The site posed a problem of mixed chemistry: a helix and its adjoining loops presented acidic and basic side chains right beside leucine, isoleucine, phenylalanine and proline, so a binder had to cover nonpolar surface while accommodating charges of both signs. The target was a cell wall/vacuolar inhibitor of fructosidase 1-like protein from Trifolium, and the binder was a nanobody.

Target sequence: MFRIMKDKAFDTKGKIDTLISDILPRDPFVPKAPLVECNDLYESIIVADVTRAINALQGSPDLKLAESCANDANNKANICELKFKNGDSPLTDDNSDMNDAAKLAAAIVRVSNH

Starting nanobody: QVQLVESGGGLVQAGASLRLSCAASGSVPESDIKSIGWYRQAPGKQRELVAAIYPRVDIINYADSVKGRFTISRDRAKNMVYLQMNSLKPEDTAVYYCNFYYTYRGRDEESWGQGTQVTVSS

Predicted structure:
């Protein structure tokens, strides 16, 4: 149910780690602070949203908590994108894909609640 | 373990074009290449990044002063890196250096070429 959201969160976190390793020490043209903030946001998406939602869906599922986790992940991806000014985000496609994955997960939970 | 030789510099008039080439020798797995770049150093100034390819994240960046005029590119089969420089200005006068930044045997390594002089007259 949350597999696509999980995969995209981990892929984006990996990309952010690589950006910090490869670009940040050497390239003055990429904003450092927004990347560090996005790193923290995607760590939170993985721990507080993805992991919590997967756990919430086991046993006696808490569908409201799972939907809330998906919506929170969507919001955090938007916050990451907004940290970059003047359209200079290296993560625009990744954040958009995270939005789509989170919206899909939330929609599936809503349908399952019927 | 990567050796770099630049070529293609010279004296040109403002508005002209040049293409710099960087021949890389040695072999590093693509997954270990952190960046490939062109830097330049004008007299009395610090070396500055001009253009870079970041293969592991598939990003190409340019200094604002060269955006729209310069293009970095790569021929992986020939192990070549290029800098196409159009609409050259006297301010582009500098020694241009090719750089590979990569992981080798668990450590970050850098290779620099000897540099090639570009002089743009008004």
């Amino acid at each position: 149910m949350f597999r696509i959201m999980k995969d995209k969160a981990f892929d984006t976190k990996g990309k952010i780690d690589t950006l910090i390793s490869d670009i940040l020490p050497r390239d003055p043209f990429v904003p450092k602070a927004p990347l560090v903030e996005c790193n923290d946001l995607y760590e939170s998406i993985i721990v507080a949203d993805v992991t919590r939602a997967i756990n919430a869906l086991q046993g006696s599922p808490d569908l409201k908590l799972a939907e809330s986790c998906a919506n929170d992940a969507n919001n955090k991806a938007n916050i990451c994108e907004l940290k970059f000014k003047n359209g200079d985000s290296p993560l625009t496609d990744d954040n958009s894909d995270m939005n789509d994955a989170a919206k899909l997960a939330a929609a599936i939970v809503r349908v399952s609640n019927h | 373990q990567v050796q770099l030789v630049e070529s293609g510099g010279g004296l040109v008039q403002a508005g002209a074009s040049l293409r710099l080439s960087c021949a890389a020798s040695g072999s590093v797995p693509e997954s270990d290449i952190k960046s490939i770049g062109w830097y330049r150093q004008a007299p009395g100034k610090q070396r500055e990044l001009v253009a870079a390819i970041y293969p592991r994240v598939d990003i190409i960046n340019y200094a604002d002063s060269v955006k729209g005029r310069f293009t970095i590119s790569r021929d992986r089969a020939k192990n070549m890196v290029y800098l196409q420089m159009n609409s050259l200005k006297p301010e582009d006068t500098a020694v241009y250096y090719c750089n590979f930044y990569y992981t080798y045997r668990g450590r970050d390594e850098e290779s620099w070429g000897q540099g090639t002089q570009v002089t743009v007259s008004s």

All structures and outcomes here came from computation, and none was measured at the bench. Numbering runs sequentially along each chain and follows no antibody scheme. Each step mutated the incumbent, the best design up to that point.

At the start, the nanobody's CDR2 lay along the target, with Y54 and N61 hydrogen-bonded to target D27, R56 paired with target D22, V57 against the helix and I59 on target P90. K34 of CDR1 reached target S21 and D22. Binder Y39, N99, Y101 and E110 surrounded target R26, while framework L49 and A63 touched target F29.

With R56N+E110D in place, predicted binding stayed level, and the starting design remained the incumbent. Asparagine gave up the arginine's contact with target T18 and its salt bridge to target D22, but binder K34 took over that bridge, which may have compensated. D110 still paired with target R26, although binder Y39 lost its hydrogen bond there.

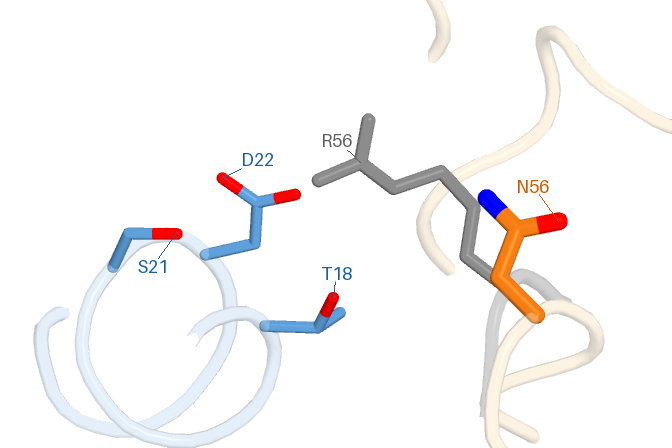
R56N beside target T18, S21 and D22, with the old side chain gray, the new one orange and the target's residues blue. Each close-up shows one of several predicted models, with close polar atoms joined by dashes; the text goes by what most predictions agree on, which may be fewer bonds.

Y101V likely left the binder on par with the incumbent in modelled affinity, and it was not kept. Valine still lay against target R26, while binder N99 lost its hydrogen bond to that arginine. Apparently a smaller nonpolar group could stand in for the ring.

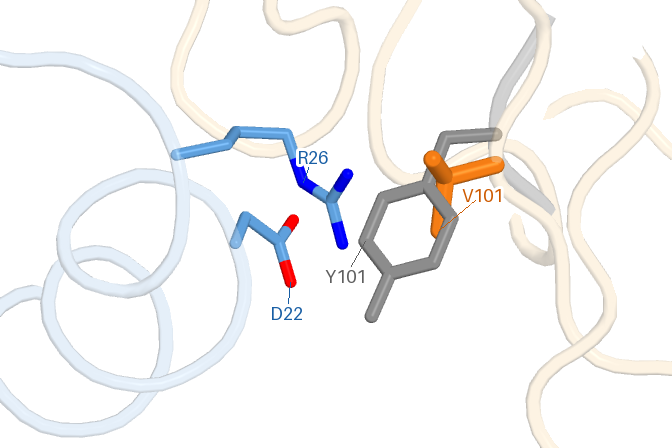
Y101V with target D22 and R26.

My reading of the prediction was that K34Y+N99G left binding unchanged, so the incumbent stood. Glycine dropped the hydrogen bond to target R26, and Y34 supplied one, exchanging the lysine's contacts with target S21 and D22 for I23 and R26. The nanobody sat differently, however, so this said little about tolerance in the original arrangement.

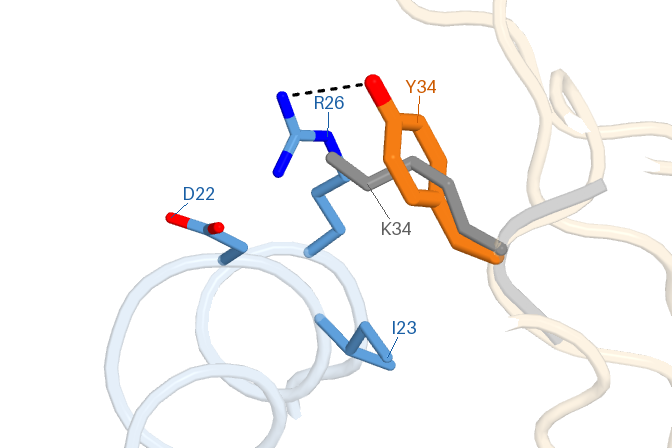
K34Y with target D22, I23 and R26, the old binder laid onto the new pose.

Once V57I+Y101G was introduced, the computed interaction weakened, and the pair was discarded. Isoleucine reached target I23 but let go of K15. Glycine scarcely grazed target R26, which lost hydrogen bonds from binder Y39 and N99 and gained one from S35. Uncovering the arginine was a plausible cost, though the mutations could not be separated.

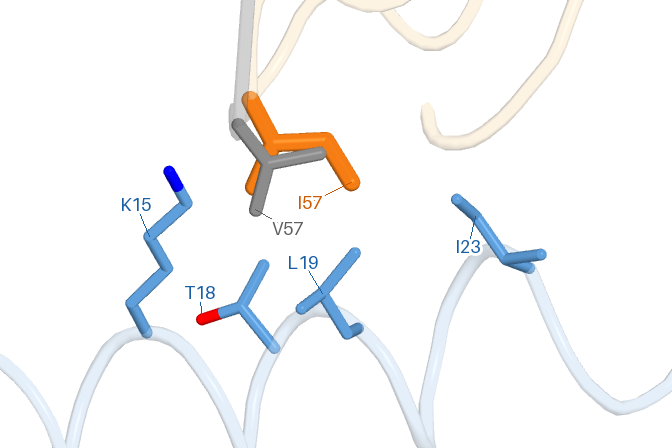
V57I among target K15, T18, L19 and I23.

With I59L in place, expected binding held steady, and isoleucine was retained. Both isomers rested on target P90, so moving the branch point without adding bulk seemed to offer nothing new.

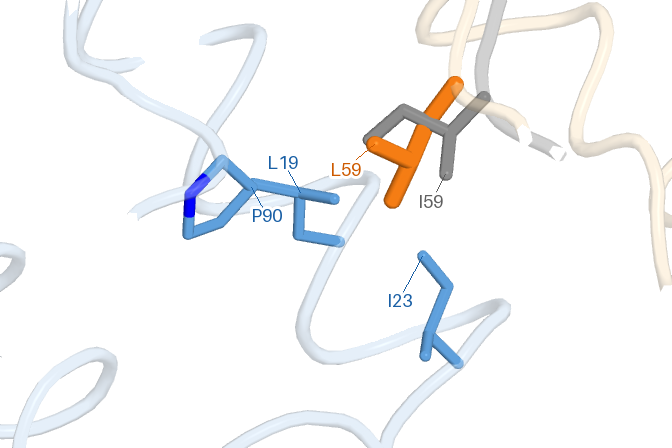
I59L near target L19, I23 and P90.

R56Y gave a binder predicted to be looser than the incumbent. Tyrosine kept the contact with target T18 but replaced the salt bridge to D22 with a hydrogen bond, and binder N61 gained a bond to the target F29 backbone. Unlike in the first step, no other residue took over the charge pairing, which may explain the difference. Arginine stayed.

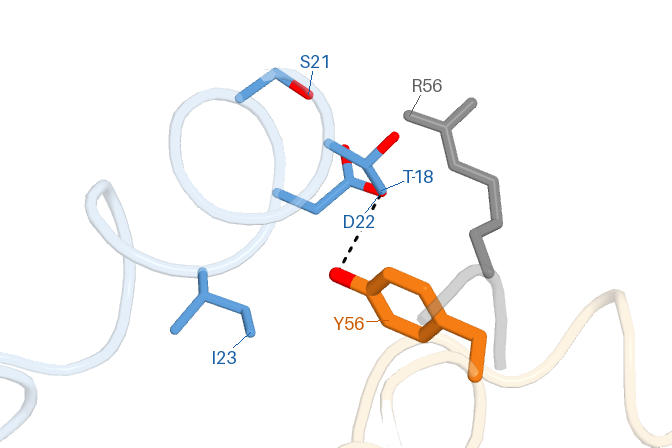
R56Y with target T18, S21, D22 and I23.

My estimate from the model was that R56K+V57F weakened binding greatly, and neither mutation survived. The original residues had covered target K15, T18, L19 and D22; the variant had no reliable placement. A phenyl ring might have crowded the helix, or lysine paired less well, but there were no contacts to judge by.

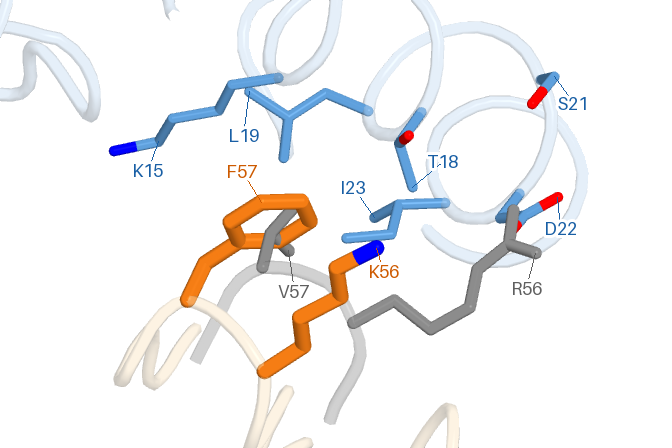
R56K+V57F with target K15, T18, L19, S21, D22 and I23.

Once K34N+Y54K was introduced, the predicted interaction weakened sharply, leaving the incumbent in place. No convincing complex emerged. Binder K34 had bonded to target S21, and Y54 had spanned target D22, I23 and D27, so either loss could have mattered.

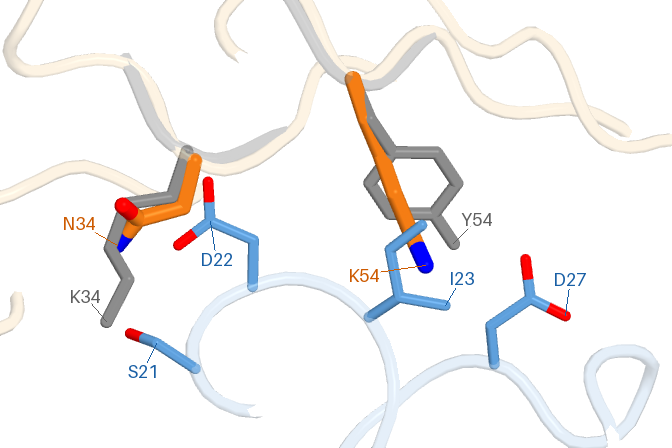
K34N+Y54K laid onto the earlier design's pose, with target S21, D22, I23 and D27.

With Y101D in place, computed binding fell, and tyrosine was kept. Aspartate still touched target R26 and even added a salt bridge, so the contacts did not explain the result. Perhaps stripping water from another carboxylate, with binder E110 already serving that arginine, cost more than the pairing returned.

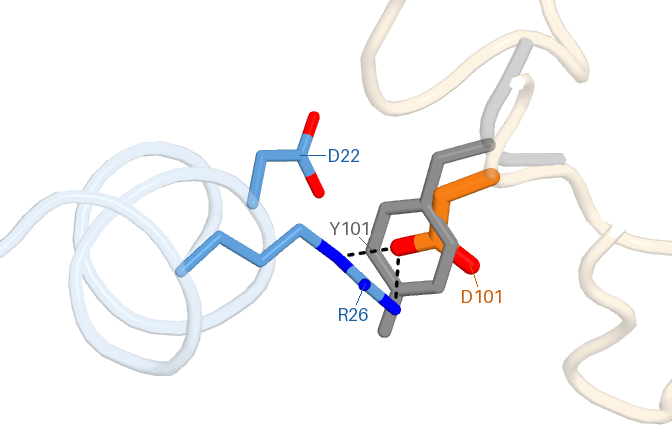
Y101D beside target D22 and R26.

Y54F came out likely looser than the incumbent in the calculation and was dropped. The ring still lay on target D22 and I23 and now touched R26, but both the packing and the hydrogen bond with target D27 disappeared. Since only the hydroxyl had been removed, I took that bond to be valuable.

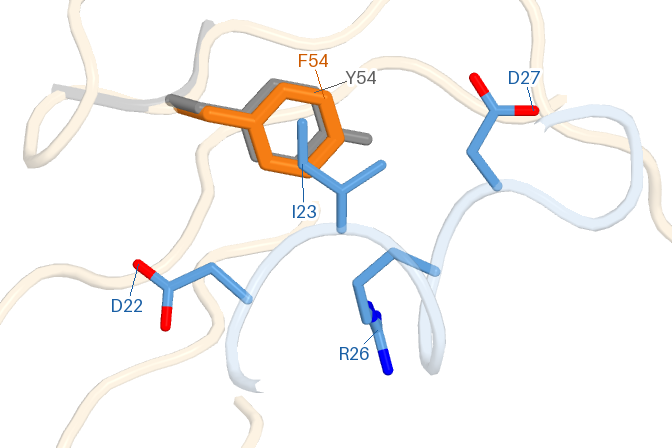
Y54F with target D22, I23, R26 and D27.

My reading was that K34R+Y101K cut predicted binding severely, and it went no further. The original contacts with target S21, D22 and R26 gave way to an uncertain placement. Lysine beside target R26 could have been repulsive, although the bulkier arginine at binder position 34 might equally have been responsible.

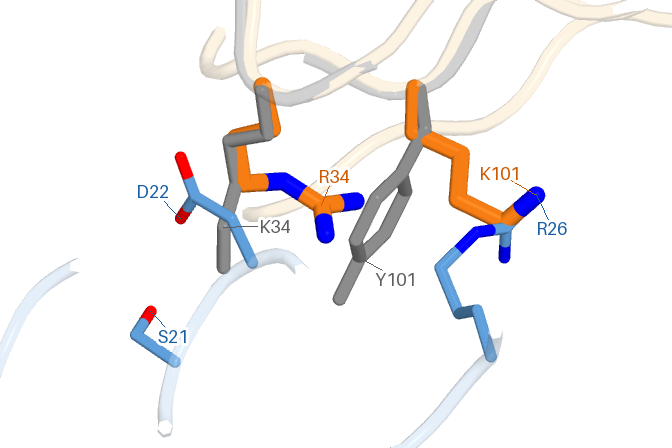
K34R+Y101K laid onto the earlier design's pose, with target S21, D22 and R26.

Once S35A was introduced, the modelled interaction persisted much as before, and serine stayed. It had only brushed target R26, whereas alanine touched target L24. Binder L49 and Y54 gained nonpolar contacts while Y39 and N61 lost hydrogen bonds, apparently an even trade.

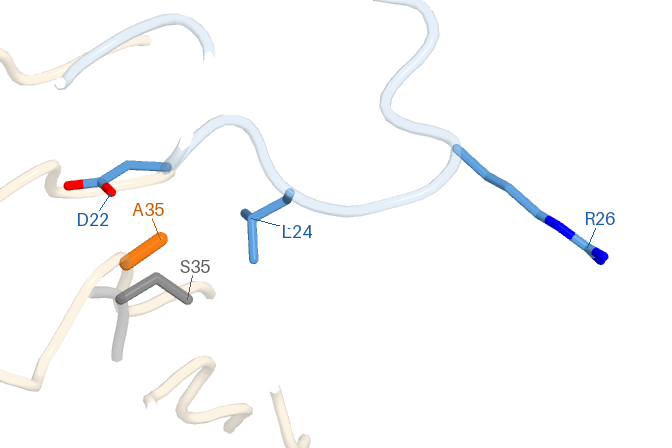
S35A near target D22, L24 and R26.

With K34F+I59V in place, predicted binding fell steeply, and the pair was rejected. Phenylalanine could not make the lysine's hydrogen bond to target S21, and valine offered less reach toward target P90. With no trustworthy complex to inspect, I could not apportion the loss.

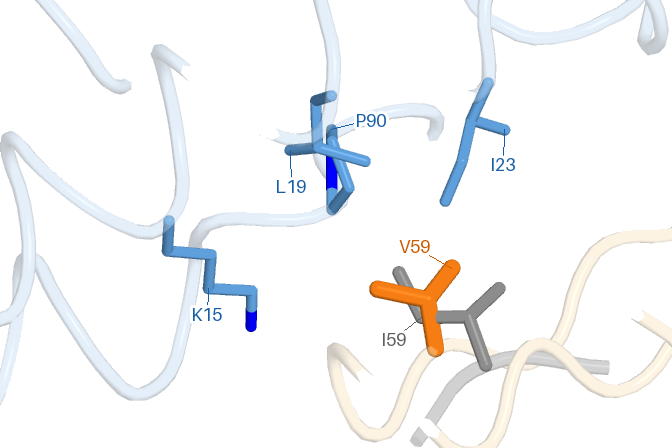
I59V with target K15, L19, I23 and P90.

Y54R yielded a binder expected to be far looser than the incumbent, and it was set aside. Arginine might have seemed a natural partner for target D22 and D27, yet the nanobody found no settled position. Together with Y54F, this suggested that the site favored a flat ring over target I23 with a hydroxyl directed at D27.

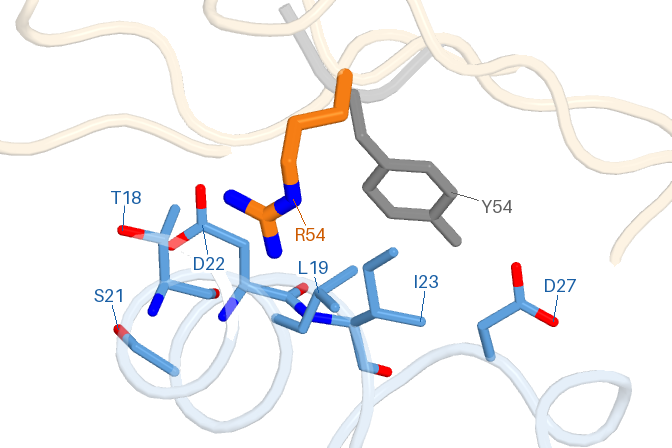
Y54R laid onto the earlier design's pose, with target T18, L19, S21, D22, I23 and D27.

My estimate from the prediction was that D58R+E110D strengthened binding, and it became the incumbent. The contacts gave no explanation: binder position 58 had no stable partner before or after, D110 preserved the salt bridge to target R26, and binder Y39 again lost its hydrogen bond. The charge reversal might have altered loop shape or longer-range electrostatics, but neither mutation was tested alone.

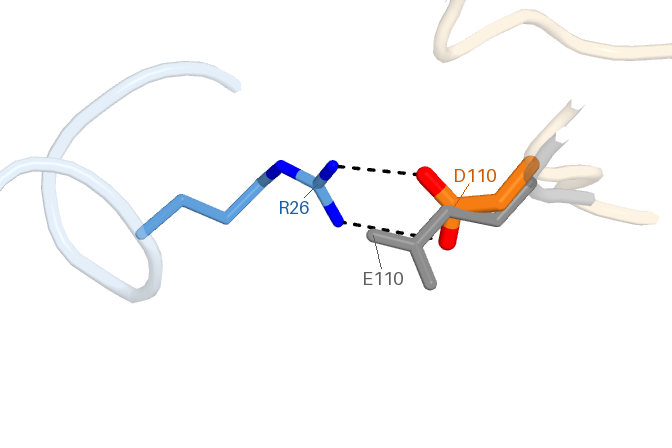
E110D with target R26.

Once K34Y was introduced on this background, the computed interaction weakened drastically, so lysine remained. It had rested against target D22, and with tyrosine the complex could not be placed reliably. The same mutation had been neutral alongside N99G in another pose, so its effect seemed to depend on the surrounding sequence.

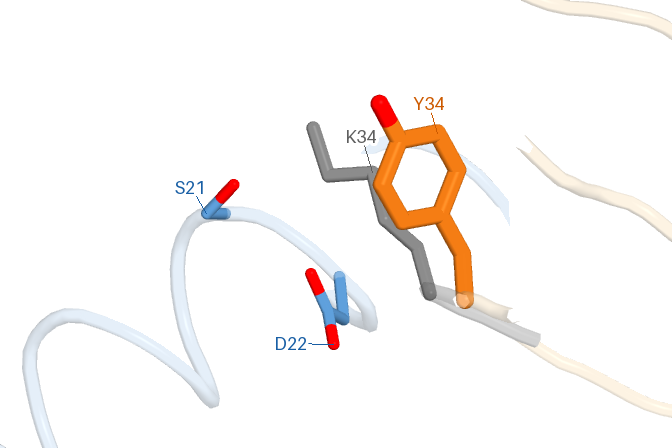
K34Y beside target S21 and D22.

With S35V+Y101F in place, expected binding dropped a long way, and both were abandoned. Valine only skimmed target D22 and R26, while phenylalanine lay against R26 as tyrosine had. Such similar contacts did not account for so large a loss, and neither mutation could be singled out.

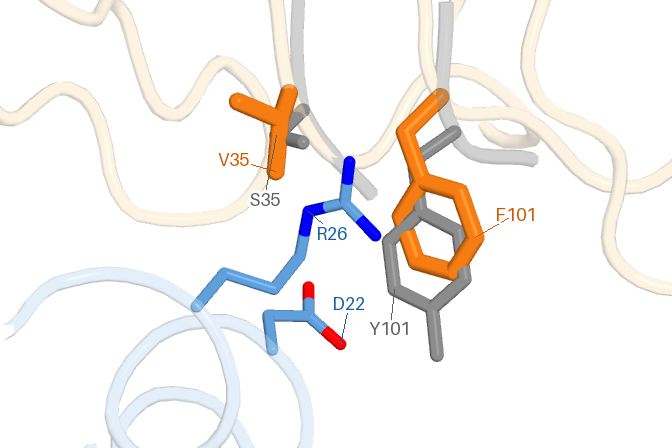
S35V+Y101F with target D22 and R26.

I59W gave a binder predicted to be tighter than the incumbent, which it replaced. Tryptophan kept target L19 and P90 and extended to V30, its broad indole plausibly bridging nonpolar surface between helix and loops. Binder V57 gained contact with target I23 and a backbone hydrogen bond to K15, and binder N61 bonded to the target F29 backbone. These gains apparently outweighed some lost packing on target T18 and D22.

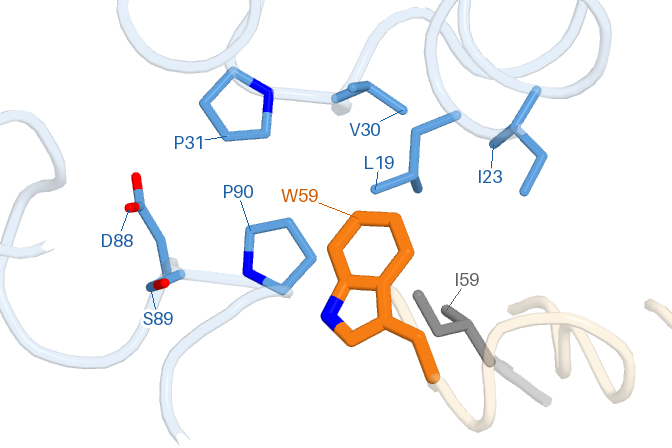
I59W among target L19, I23, V30, P31, D88, S89 and P90.

My reading of the model was that D110I weakened binding greatly, so aspartate was kept. Isoleucine touched target R26 but could not pair with its charge. The nanobody shifted, with V57 leaving target I23 and W59 leaving target L19, which suggested that the salt bridge helped hold the whole interface in register.

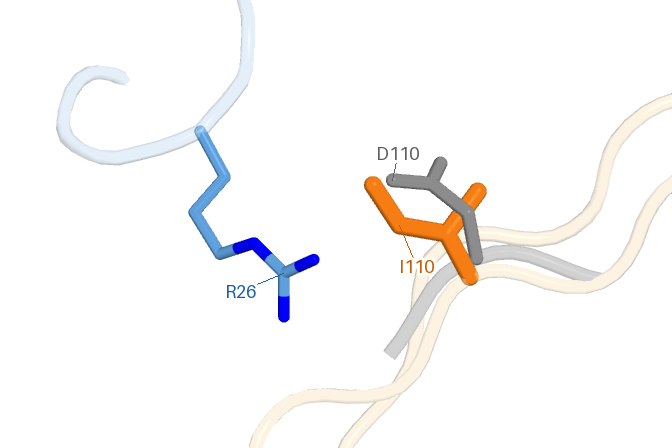
D110I with target R26, the old binder laid onto the new pose.

The best design overall carried D58R+I59W+D110 in place of the starting D58, I59 and E110. It was predicted to bind far better than the start, with a confidently modelled interface.

Final nanobody: QVQLVESGGGLVQAGASLRLSCAASGSVPESDIKSIGWYRQAPGKQRELVAAIYPRVRWINYADSVKGRFTISRDRAKNMVYLQMNSLKPEDTAVYYCNFYYTYRGRDEDSWGQGTQVTVSS

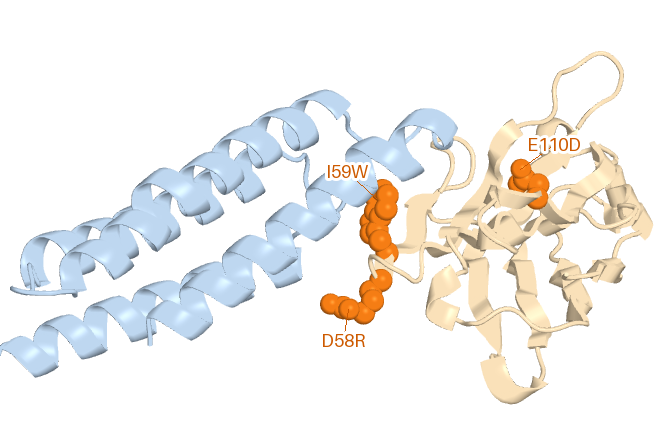
The whole final complex, with the target pale blue, the binder pale orange and the side chains that differ from the start as orange spheres.

The predictions favored an interface carried mainly by CDR2: tyrosine at binder position 54 to cover target I23 and bond to D27, a compact valine at 57 against the helix, and a large aromatic at 59 across target L19, V30 and P90. Around these, they favored a positive partner for target D22, supplied by R56, and kept binder N61 bonded to the target loop, with framework residues against D27 and F29. Target R26 was best served by a carboxylate at binder position 110 and uncharged packing, from tyrosine or valine, at 101. Binder R58 belonged to the favored combination without an evident contact.

The predictions argued against losing the ring or hydroxyl at binder position 54, placing a charge at 101, or making 110 nonpolar. They also counselled leaving binder K34 alone: although it had no steady contact in the final complex, every variant that replaced it either moved to a different pose or lacked a dependable one.